# Fitting a minibinder to a Paenibacillus DUF3221 protein

The surface considered here belongs to a DUF3221 domain-containing protein from Paenibacillus. It takes in a hydrophobic helix near the N-terminus, a β-strand, and a neighboring patch of loops and helix that mixes charged, polar and nonpolar side chains. The binder that covers it is a 68-residue miniprotein.

The target sequence: MSKIMMWLFVLLAWIAGPPSPDRAAEERWDVKEGYVVAKEDGRVLAVRDKVPDRHTPLNRILEEAMPNAIWLTVSPADYHAVEIRDHIGISIPNGAINQSYPAQAAADVKKLNSP

The starting binder: QNYIYHFNPEGFKQEKGPSNKEFYKLFEIVYPILEEELKKRGVSEQEIQLLLSDIYFIGLKLYKKERQ

Folding the sequences together gives this model.
Amino acid sequence: MSKIMMWLFVLLAWIAGPPSPDRAAEERWDVKEGYVVAKEDGRVLAVRDKVPDRHTPLNRILEEAMPNAIWLTVSPADYHAVEIRDHIGISIPNGAINQSYPAQAAADVKKLNSP
Amino acid sequence: QNYIYHFNPEGFKQEKGPSNKEFYKLFEIVYPILEEELKKRGVSEQEIQLLLSDIYFIGLKLYKKERQ
């Protein structure tokens, strides 16, 4: 039974093939901008979309944001320049993302002026 | 955007947040099987990592949809 489930995953991988360009562009976050939802030990946690209710607990924020959340390891200057709920610009200079949830990367960030 | 995605199973165990341990466990079983099969078909290591990244991303989206 477990072998059958494994072969089903293999088949699903082949069926999932290249996604359509429209669907891929719509669904995958480019990680160029985000909203700060937490800060911890030199890391800034960003999500793709603004959280409308500022009282939403972090665990619900991360569930709703899935798969679009990333821990960013930043310089001390960048860490202190951004605050929770800020809209930020994000740059990942080495282009490397560690794929967990939330994801992880080293980044430069800056506060954006929100409209 | 051309990010290089690194798939690190140990990272899943160390991160705070609402992760689905069952999803990660299943992916740990499937990952080496998919990698081996793709290598047999002549897929480059770089293309294998990109495909596994896409499968993981889709899996997270399906996990989220199931919880709604």

All structures and outcomes here are computed predictions, with no measured affinities behind them. Each design makes one substitution in the working design, the best-ranked binder so far, and is compared with it. At the outset this is the starting binder, which cannot be placed on the target with confidence.

## The binder's strand and adjoining loop

N8E, in a binder loop, is predicted to destabilize the complex. Glutamate is longer than asparagine and adds a negative charge. Neither version has a reliable position on the target, so no particular contact explains the result, and N8 stays.

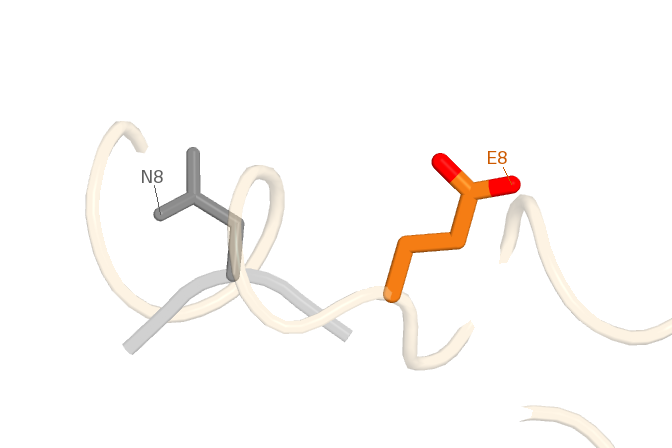
N8E with the old binder laid onto the new pose, old side chain gray and new one orange; target residues, blue in these close-ups, are too distant to be drawn here. Here and below, any dashes link polar atoms that lie close in one sampled model; the discussion ignores those that don't recur across predictions.

I4V, in the binder's strand, makes no appreciable difference to the prediction. This design does have a defined pose, in which V4 forms backbone hydrogen bonds with target G95 and I97. Main-chain pairing of this kind should be open to either residue, since both are β-branched and well suited to strands. The working design keeps I4.

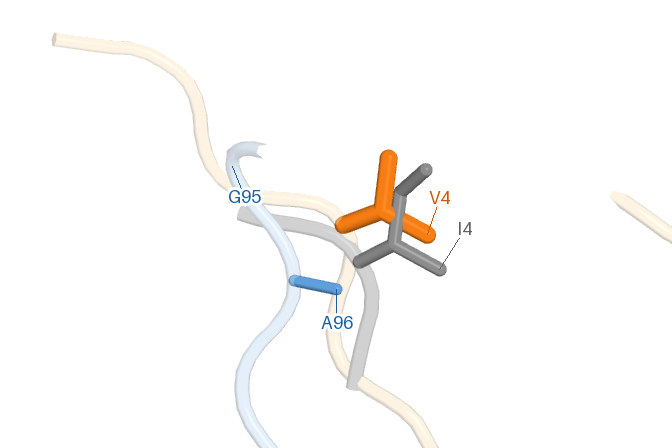
I4V beside target G95 and A96.

## Along the binder's second and third helices

The calculation disfavors D54A, in the binder's third helix. Alanine generally suits a helix better than aspartate, so the cost may come from removing the carboxylate. With the placement uncertain before and after, this comparison cannot identify a partner for that charge. D54 is retained.

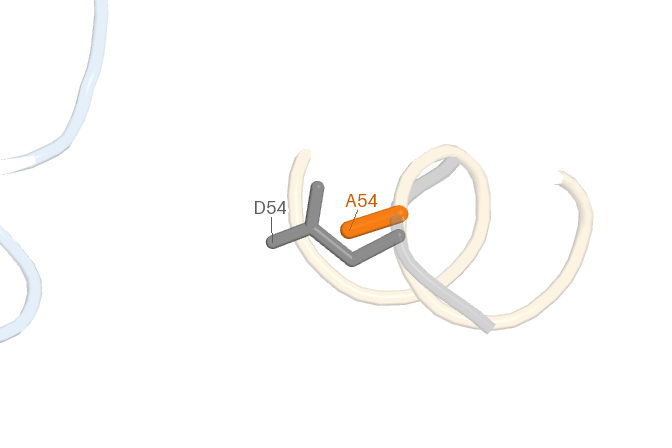
D54A with the old binder laid onto the new pose and no target residue near enough to draw.

For V30K, in the second helix, the predicted effect is negative. A compact hydrophobic side chain becomes long and charged, which could disturb packing within the binder or against the target. Neither design settles into a trustworthy pose, so the cause stays open, and valine remains.

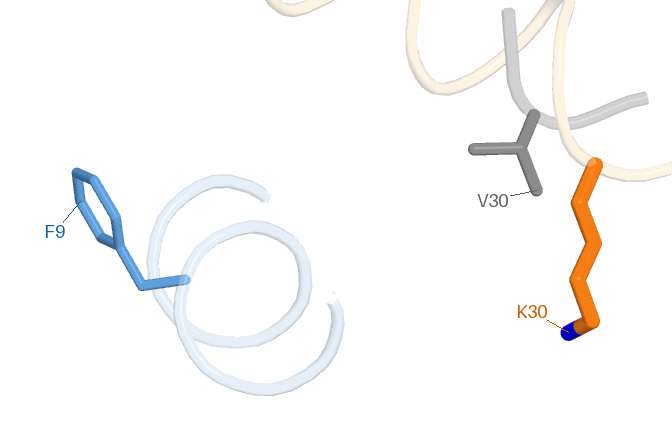
V30K with target F9.

F57N, in the third helix, is predicted to destabilize the complex. A small polar amide replaces a broad aromatic ring, plausibly removing useful packing surface. That inference rests on chemistry alone, because neither complex is modelled reliably. The substitution is dropped.

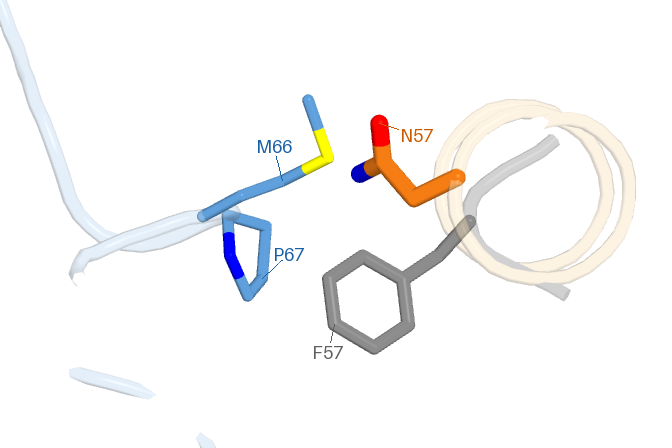
F57N near target M66 and P67, with the old binder laid onto the new pose.

The calculation is indifferent to R41Q, in the second helix. Glutamine removes the positive charge while keeping a fairly long polar side chain. The binder's placement remains unresolved, and the starting sequence is still the working design.

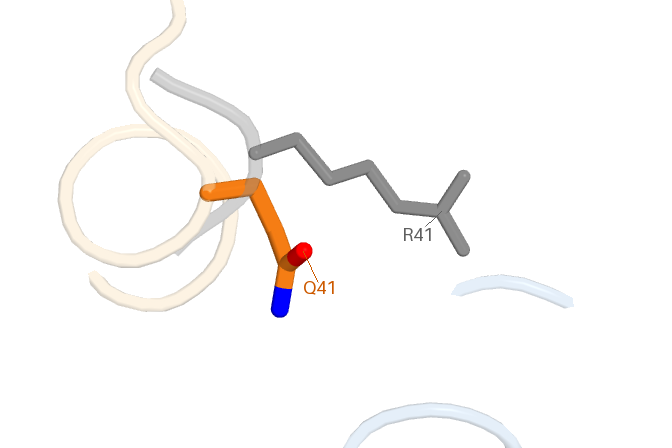
R41Q with the old binder laid onto the new pose; no target residue lies close enough to appear.

L51R, in the third helix, is favored by the calculation. Where the leucine version had no dependable placement, the binder now has a defined pose with R51 resting against target W14. Arginine can lay its aliphatic stem and flat guanidinium group along an indole ring while keeping its charge in reach of water, which may suit this spot. L51R is carried forward.

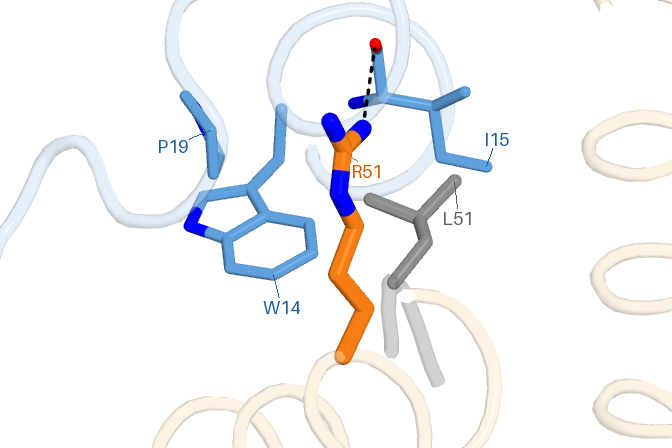
L51R with target W14, I15 and P19.

## Around the target's strand and N-terminal helix

F12Y, in the binder's first helix, has a negative predicted effect. In the working design, F12 nestles against target Q99, S100 and Y101, where the strand runs into a loop. With tyrosine, the pose becomes uncertain. The only addition is a hydroxyl, which suggests that the ring's tip has little spare room or no good hydrogen-bond partner. F12 stays.

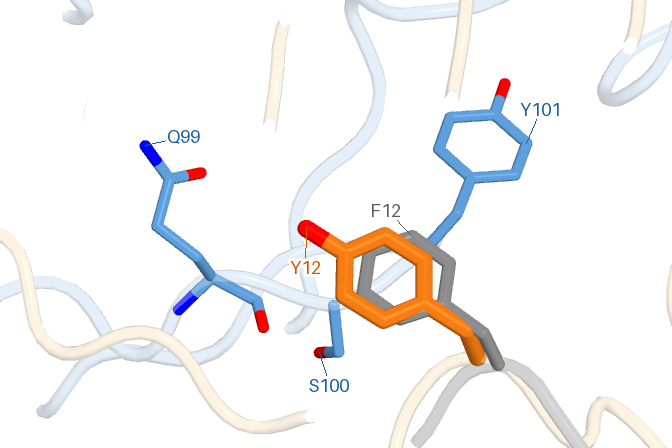
F12Y with target Q99, S100 and Y101.

I55V, in the third helix, leaves predicted stability about where it was. Isoleucine and valine each lie against target W14, so the extra carbon seems dispensable. Elsewhere, binder R67 comes close to the similarly charged target K3. The design offers no net advantage, and I55 is kept.

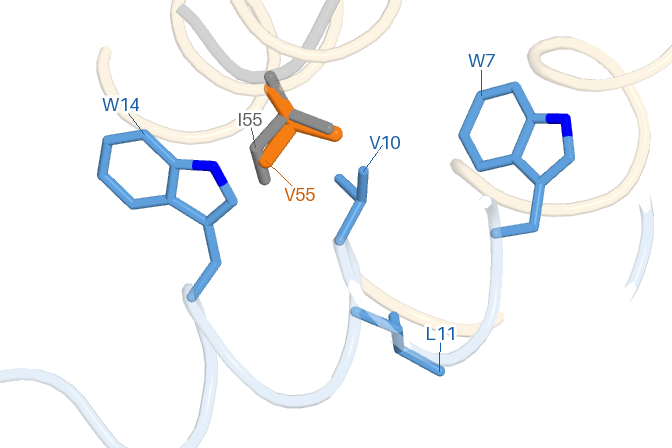
I55V with target W7, V10, L11 and W14.

N8D, in the loop after the binder's strand, is predicted to stabilize the complex. N8 already touches target N98 and forms a backbone hydrogen bond with target Q99. Aspartate preserves this arrangement and adds a hydrogen bond to N98. Farther away, binder E37 meets target I15 and binder Y63 hydrogen-bonds to target K3, although binder R67 also brings its positive charge near K3.

The bond to N98 is a plausible source of the gain. Glutamate carries the same charge and was disfavored here, so aspartate's shorter reach may matter, with the caveat that N8E was made before L51R was present. N8D joins the working design.

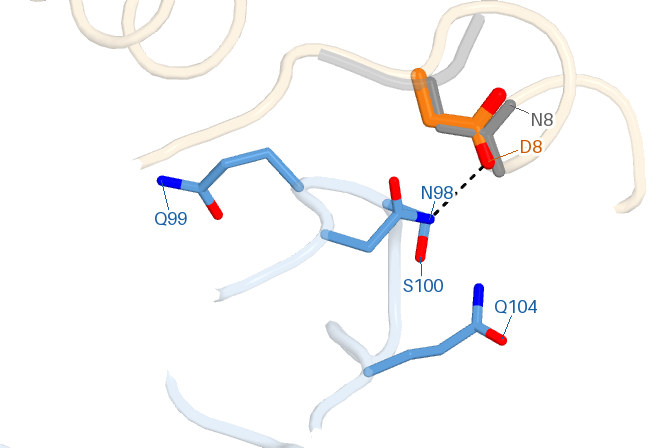
N8D with target N98, Q99, S100 and Q104.

## Nonpolar packing across the interface

The calculation strongly disfavors F57H, in the third helix. F57 sits against target M66, P67 and Y101, a largely nonpolar cluster, and with histidine the binder can no longer be placed reliably. Histidine keeps an aromatic ring but is smaller and more polar. Together with F57N, this suggests that the site needs hydrophobic bulk, which aromaticity alone does not supply. Phenylalanine remains.

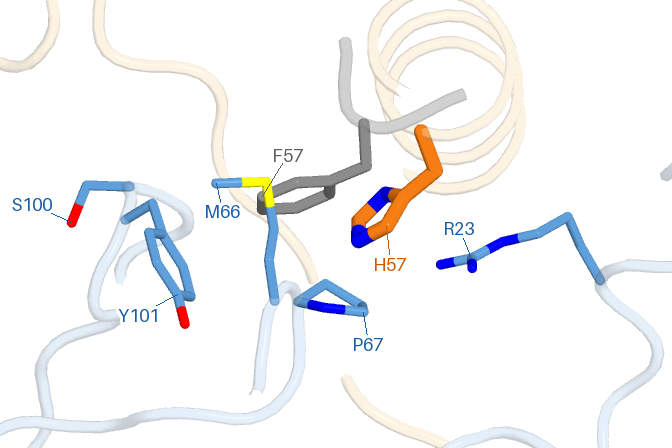
F57H laid onto the earlier design's pose, with target R23, M66, P67, S100 and Y101.

L26F, in the second helix, is predicted to destabilize the complex. L26 fits against target K3 and W7, whereas the larger phenylalanine finds no consistent target contact. The binder shifts, its F23 and F27 lose their packing with target W7, and its F12 parts from target Y101. A rigid ring probably cannot occupy the space that leucine fills, and the disturbance seems to spread across the interface. L26 is retained.

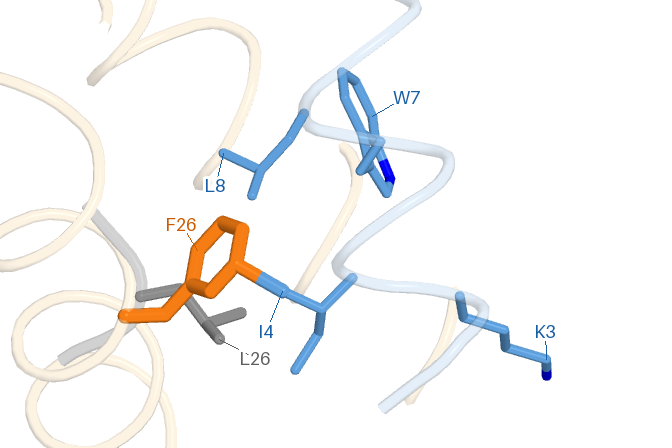
L26F with target K3, I4, W7 and L8.

## Side chains facing target D30, Q99 and Y101

The predicted effect of Y3F, in the binder's N-terminal loop, is negative. Either ring lies among target D30, V31, I92, G95 and I97, but only tyrosine hydrogen-bonds to the backbone of D30. The pose also moves: binder E22 loses its salt bridge with target K3, binder L26 leaves K3, and binder F23 leaves target W7. The hydroxyl may help fix the binder's orientation in a way that packing alone cannot. Y3 stays.

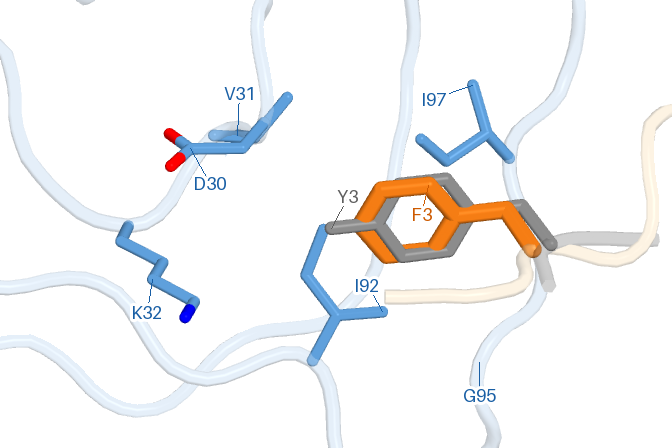
Y3F with target D30, V31, K32, I92, G95 and I97.

S53N, in the third helix, is disfavored by the calculation. Serine and asparagine each touch target Q99, so the local contacts do not explain the difference. Binder E37 does lose contact with target I15, perhaps through a small adjustment to the bulkier side chain. The working design keeps serine.

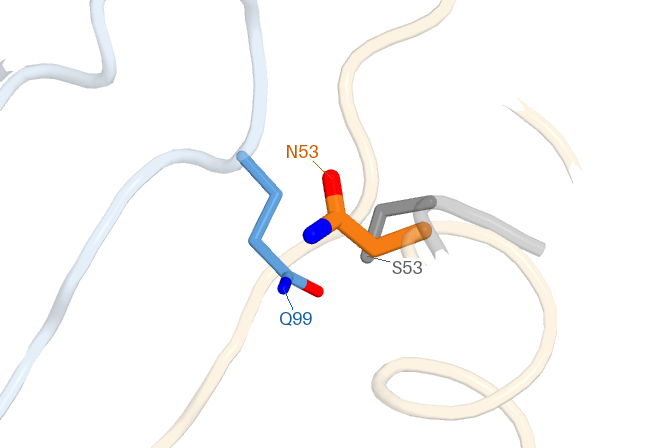
S53N beside target Q99.

E15Y, in the loop after the binder's first helix, is predicted to stabilize the complex by a large margin. Glutamate simply leans against target Y101. Tyrosine keeps that contact, extends the packing to target M66 and forms a hydrogen bond with target E63. Binder P18 now meets E63 as well.

Tyrosine seems well matched to this mixed patch, offering a ring to the nonpolar residues and a hydrogen-bond donor to the acid. It also removes a negative charge from the neighborhood of E63. The gain comes despite losses at the target's N-terminal helix, where binder E22 gives up its salt bridge with K3, and binder E37 and R41 separate from I15. E15Y is carried forward.

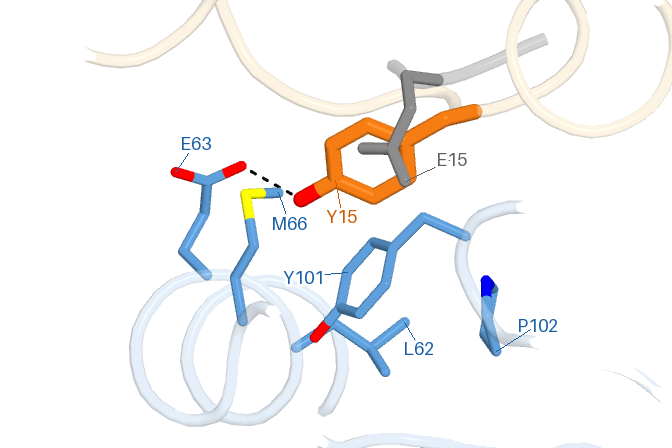
E15Y with target L62, E63, M66, Y101 and P102.

## The rim of the interface

Q49S, in the third helix, is essentially neutral in the calculation. Q49 has no persistent partner on the target, and serine only grazes target Q99, while binder S53 loses its contact with that residue. Position 49 appears to contribute little in either form, so glutamine is left in place.

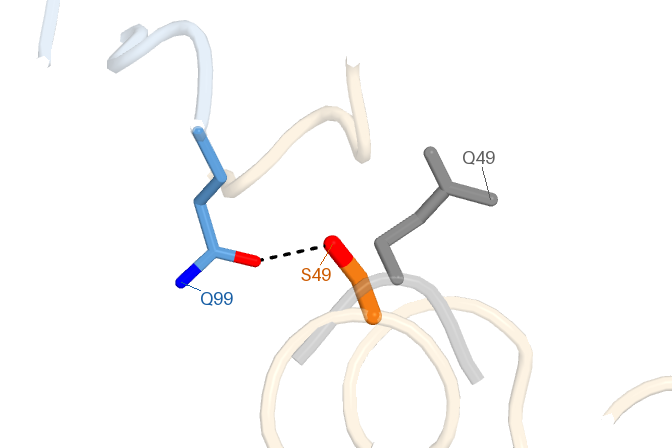
Q49S with target Q99.

R67N, near the binder's C-terminus, produces no clear change in predicted stability. R67 lies near target K3, and asparagine removes this pairing of positive charges without making a lasting contact of its own. Any repulsion may be weak because these flexible side chains can move apart and be screened by solvent. R67 remains.

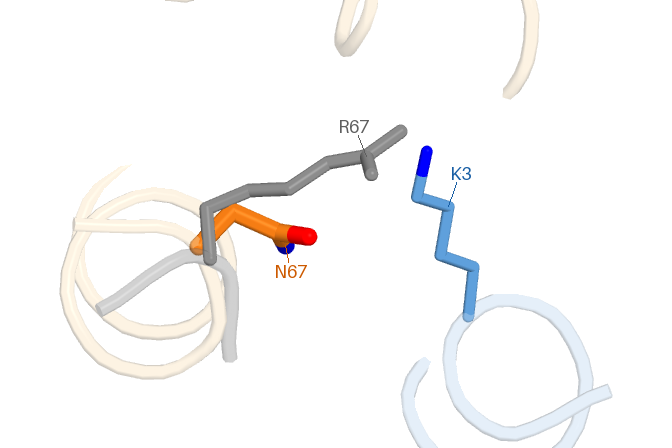
R67N with target K3.

P18H, in the loop leading to the binder's second helix, has a strongly negative predicted effect. P18 rests against target E63, while histidine holds no stable contact with the target. The binder shifts, bringing its Y3 into a hydrogen bond with the backbone of target V31 and its Y5 against target R28, but these additions do not compensate. Proline restricts the backbone and may shape the loop that also carries binder Y15. The substitution is discarded.

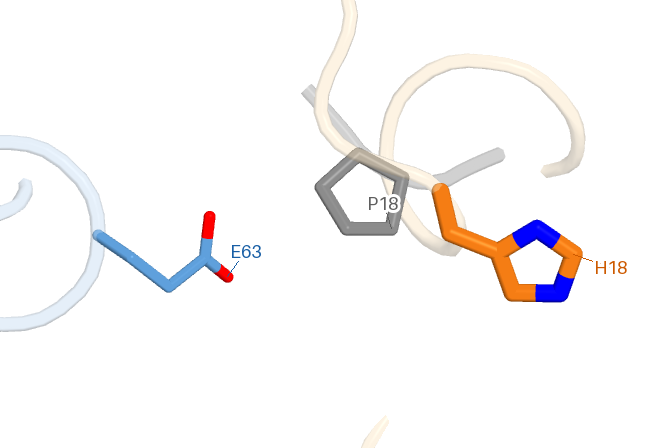
P18H with target E63.

## The whole interface

The best design overall is N8D+E15Y+L51R. The calculation favors it by a wide margin over the starting binder, and its interface is predicted with confidence.

Its sequence: QNYIYHFDPEGFKQYKGPSNKEFYKLFEIVYPILEEELKKRGVSEQEIQLRLSDIYFIGLKLYKKERQ

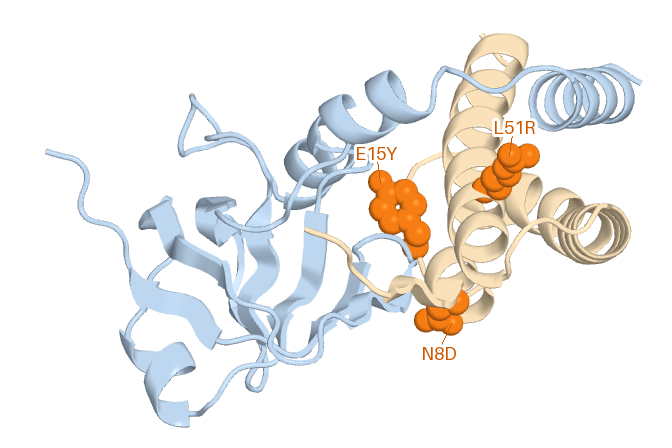
The final complex, with the target pale blue, the binder pale orange and the side chains of N8D+E15Y+L51R as orange spheres.

The predictions favor a binder that pairs with the target's strand and secures each end of that pairing. Binder I4, H6 and D8 supply backbone hydrogen bonds along target G95, I97 and Q99. At one end, position 3 does better with tyrosine than phenylalanine, apparently because its hydroxyl reaches the backbone of target D30. At the other, position 8 does best with a short aspartate that bonds to target N98.

Around target M66, P67 and Y101, the calculation prefers large aromatic side chains: phenylalanine at binder positions 12 and 57, and tyrosine at 15, where it can also bond to target E63. Proline is preferred to histidine at nearby position 18. In the final model, binder K64 forms a salt bridge with target E63, and binder D54 forms one with target R28, which may explain the cost of D54A.

Against the target's N-terminal helix, binder L26 covers W7 and binder L34 covers L11 and I15. Arginine is favored over leucine at binder position 51, although its contact with target W14 is not a steady feature of the final model. Binder positions 4, 41, 49, 55 and 67 tolerate the substitutions tried.

The predictions argue against polar replacements for binder F57, a lysine at 30, a glutamate at 8, and added bulk at 26 or 53. They also argue against treating phenylalanine and tyrosine as interchangeable: tyrosine is favored at 3 and 15, where it finds a hydrogen-bond partner on the target, and disfavored at 12.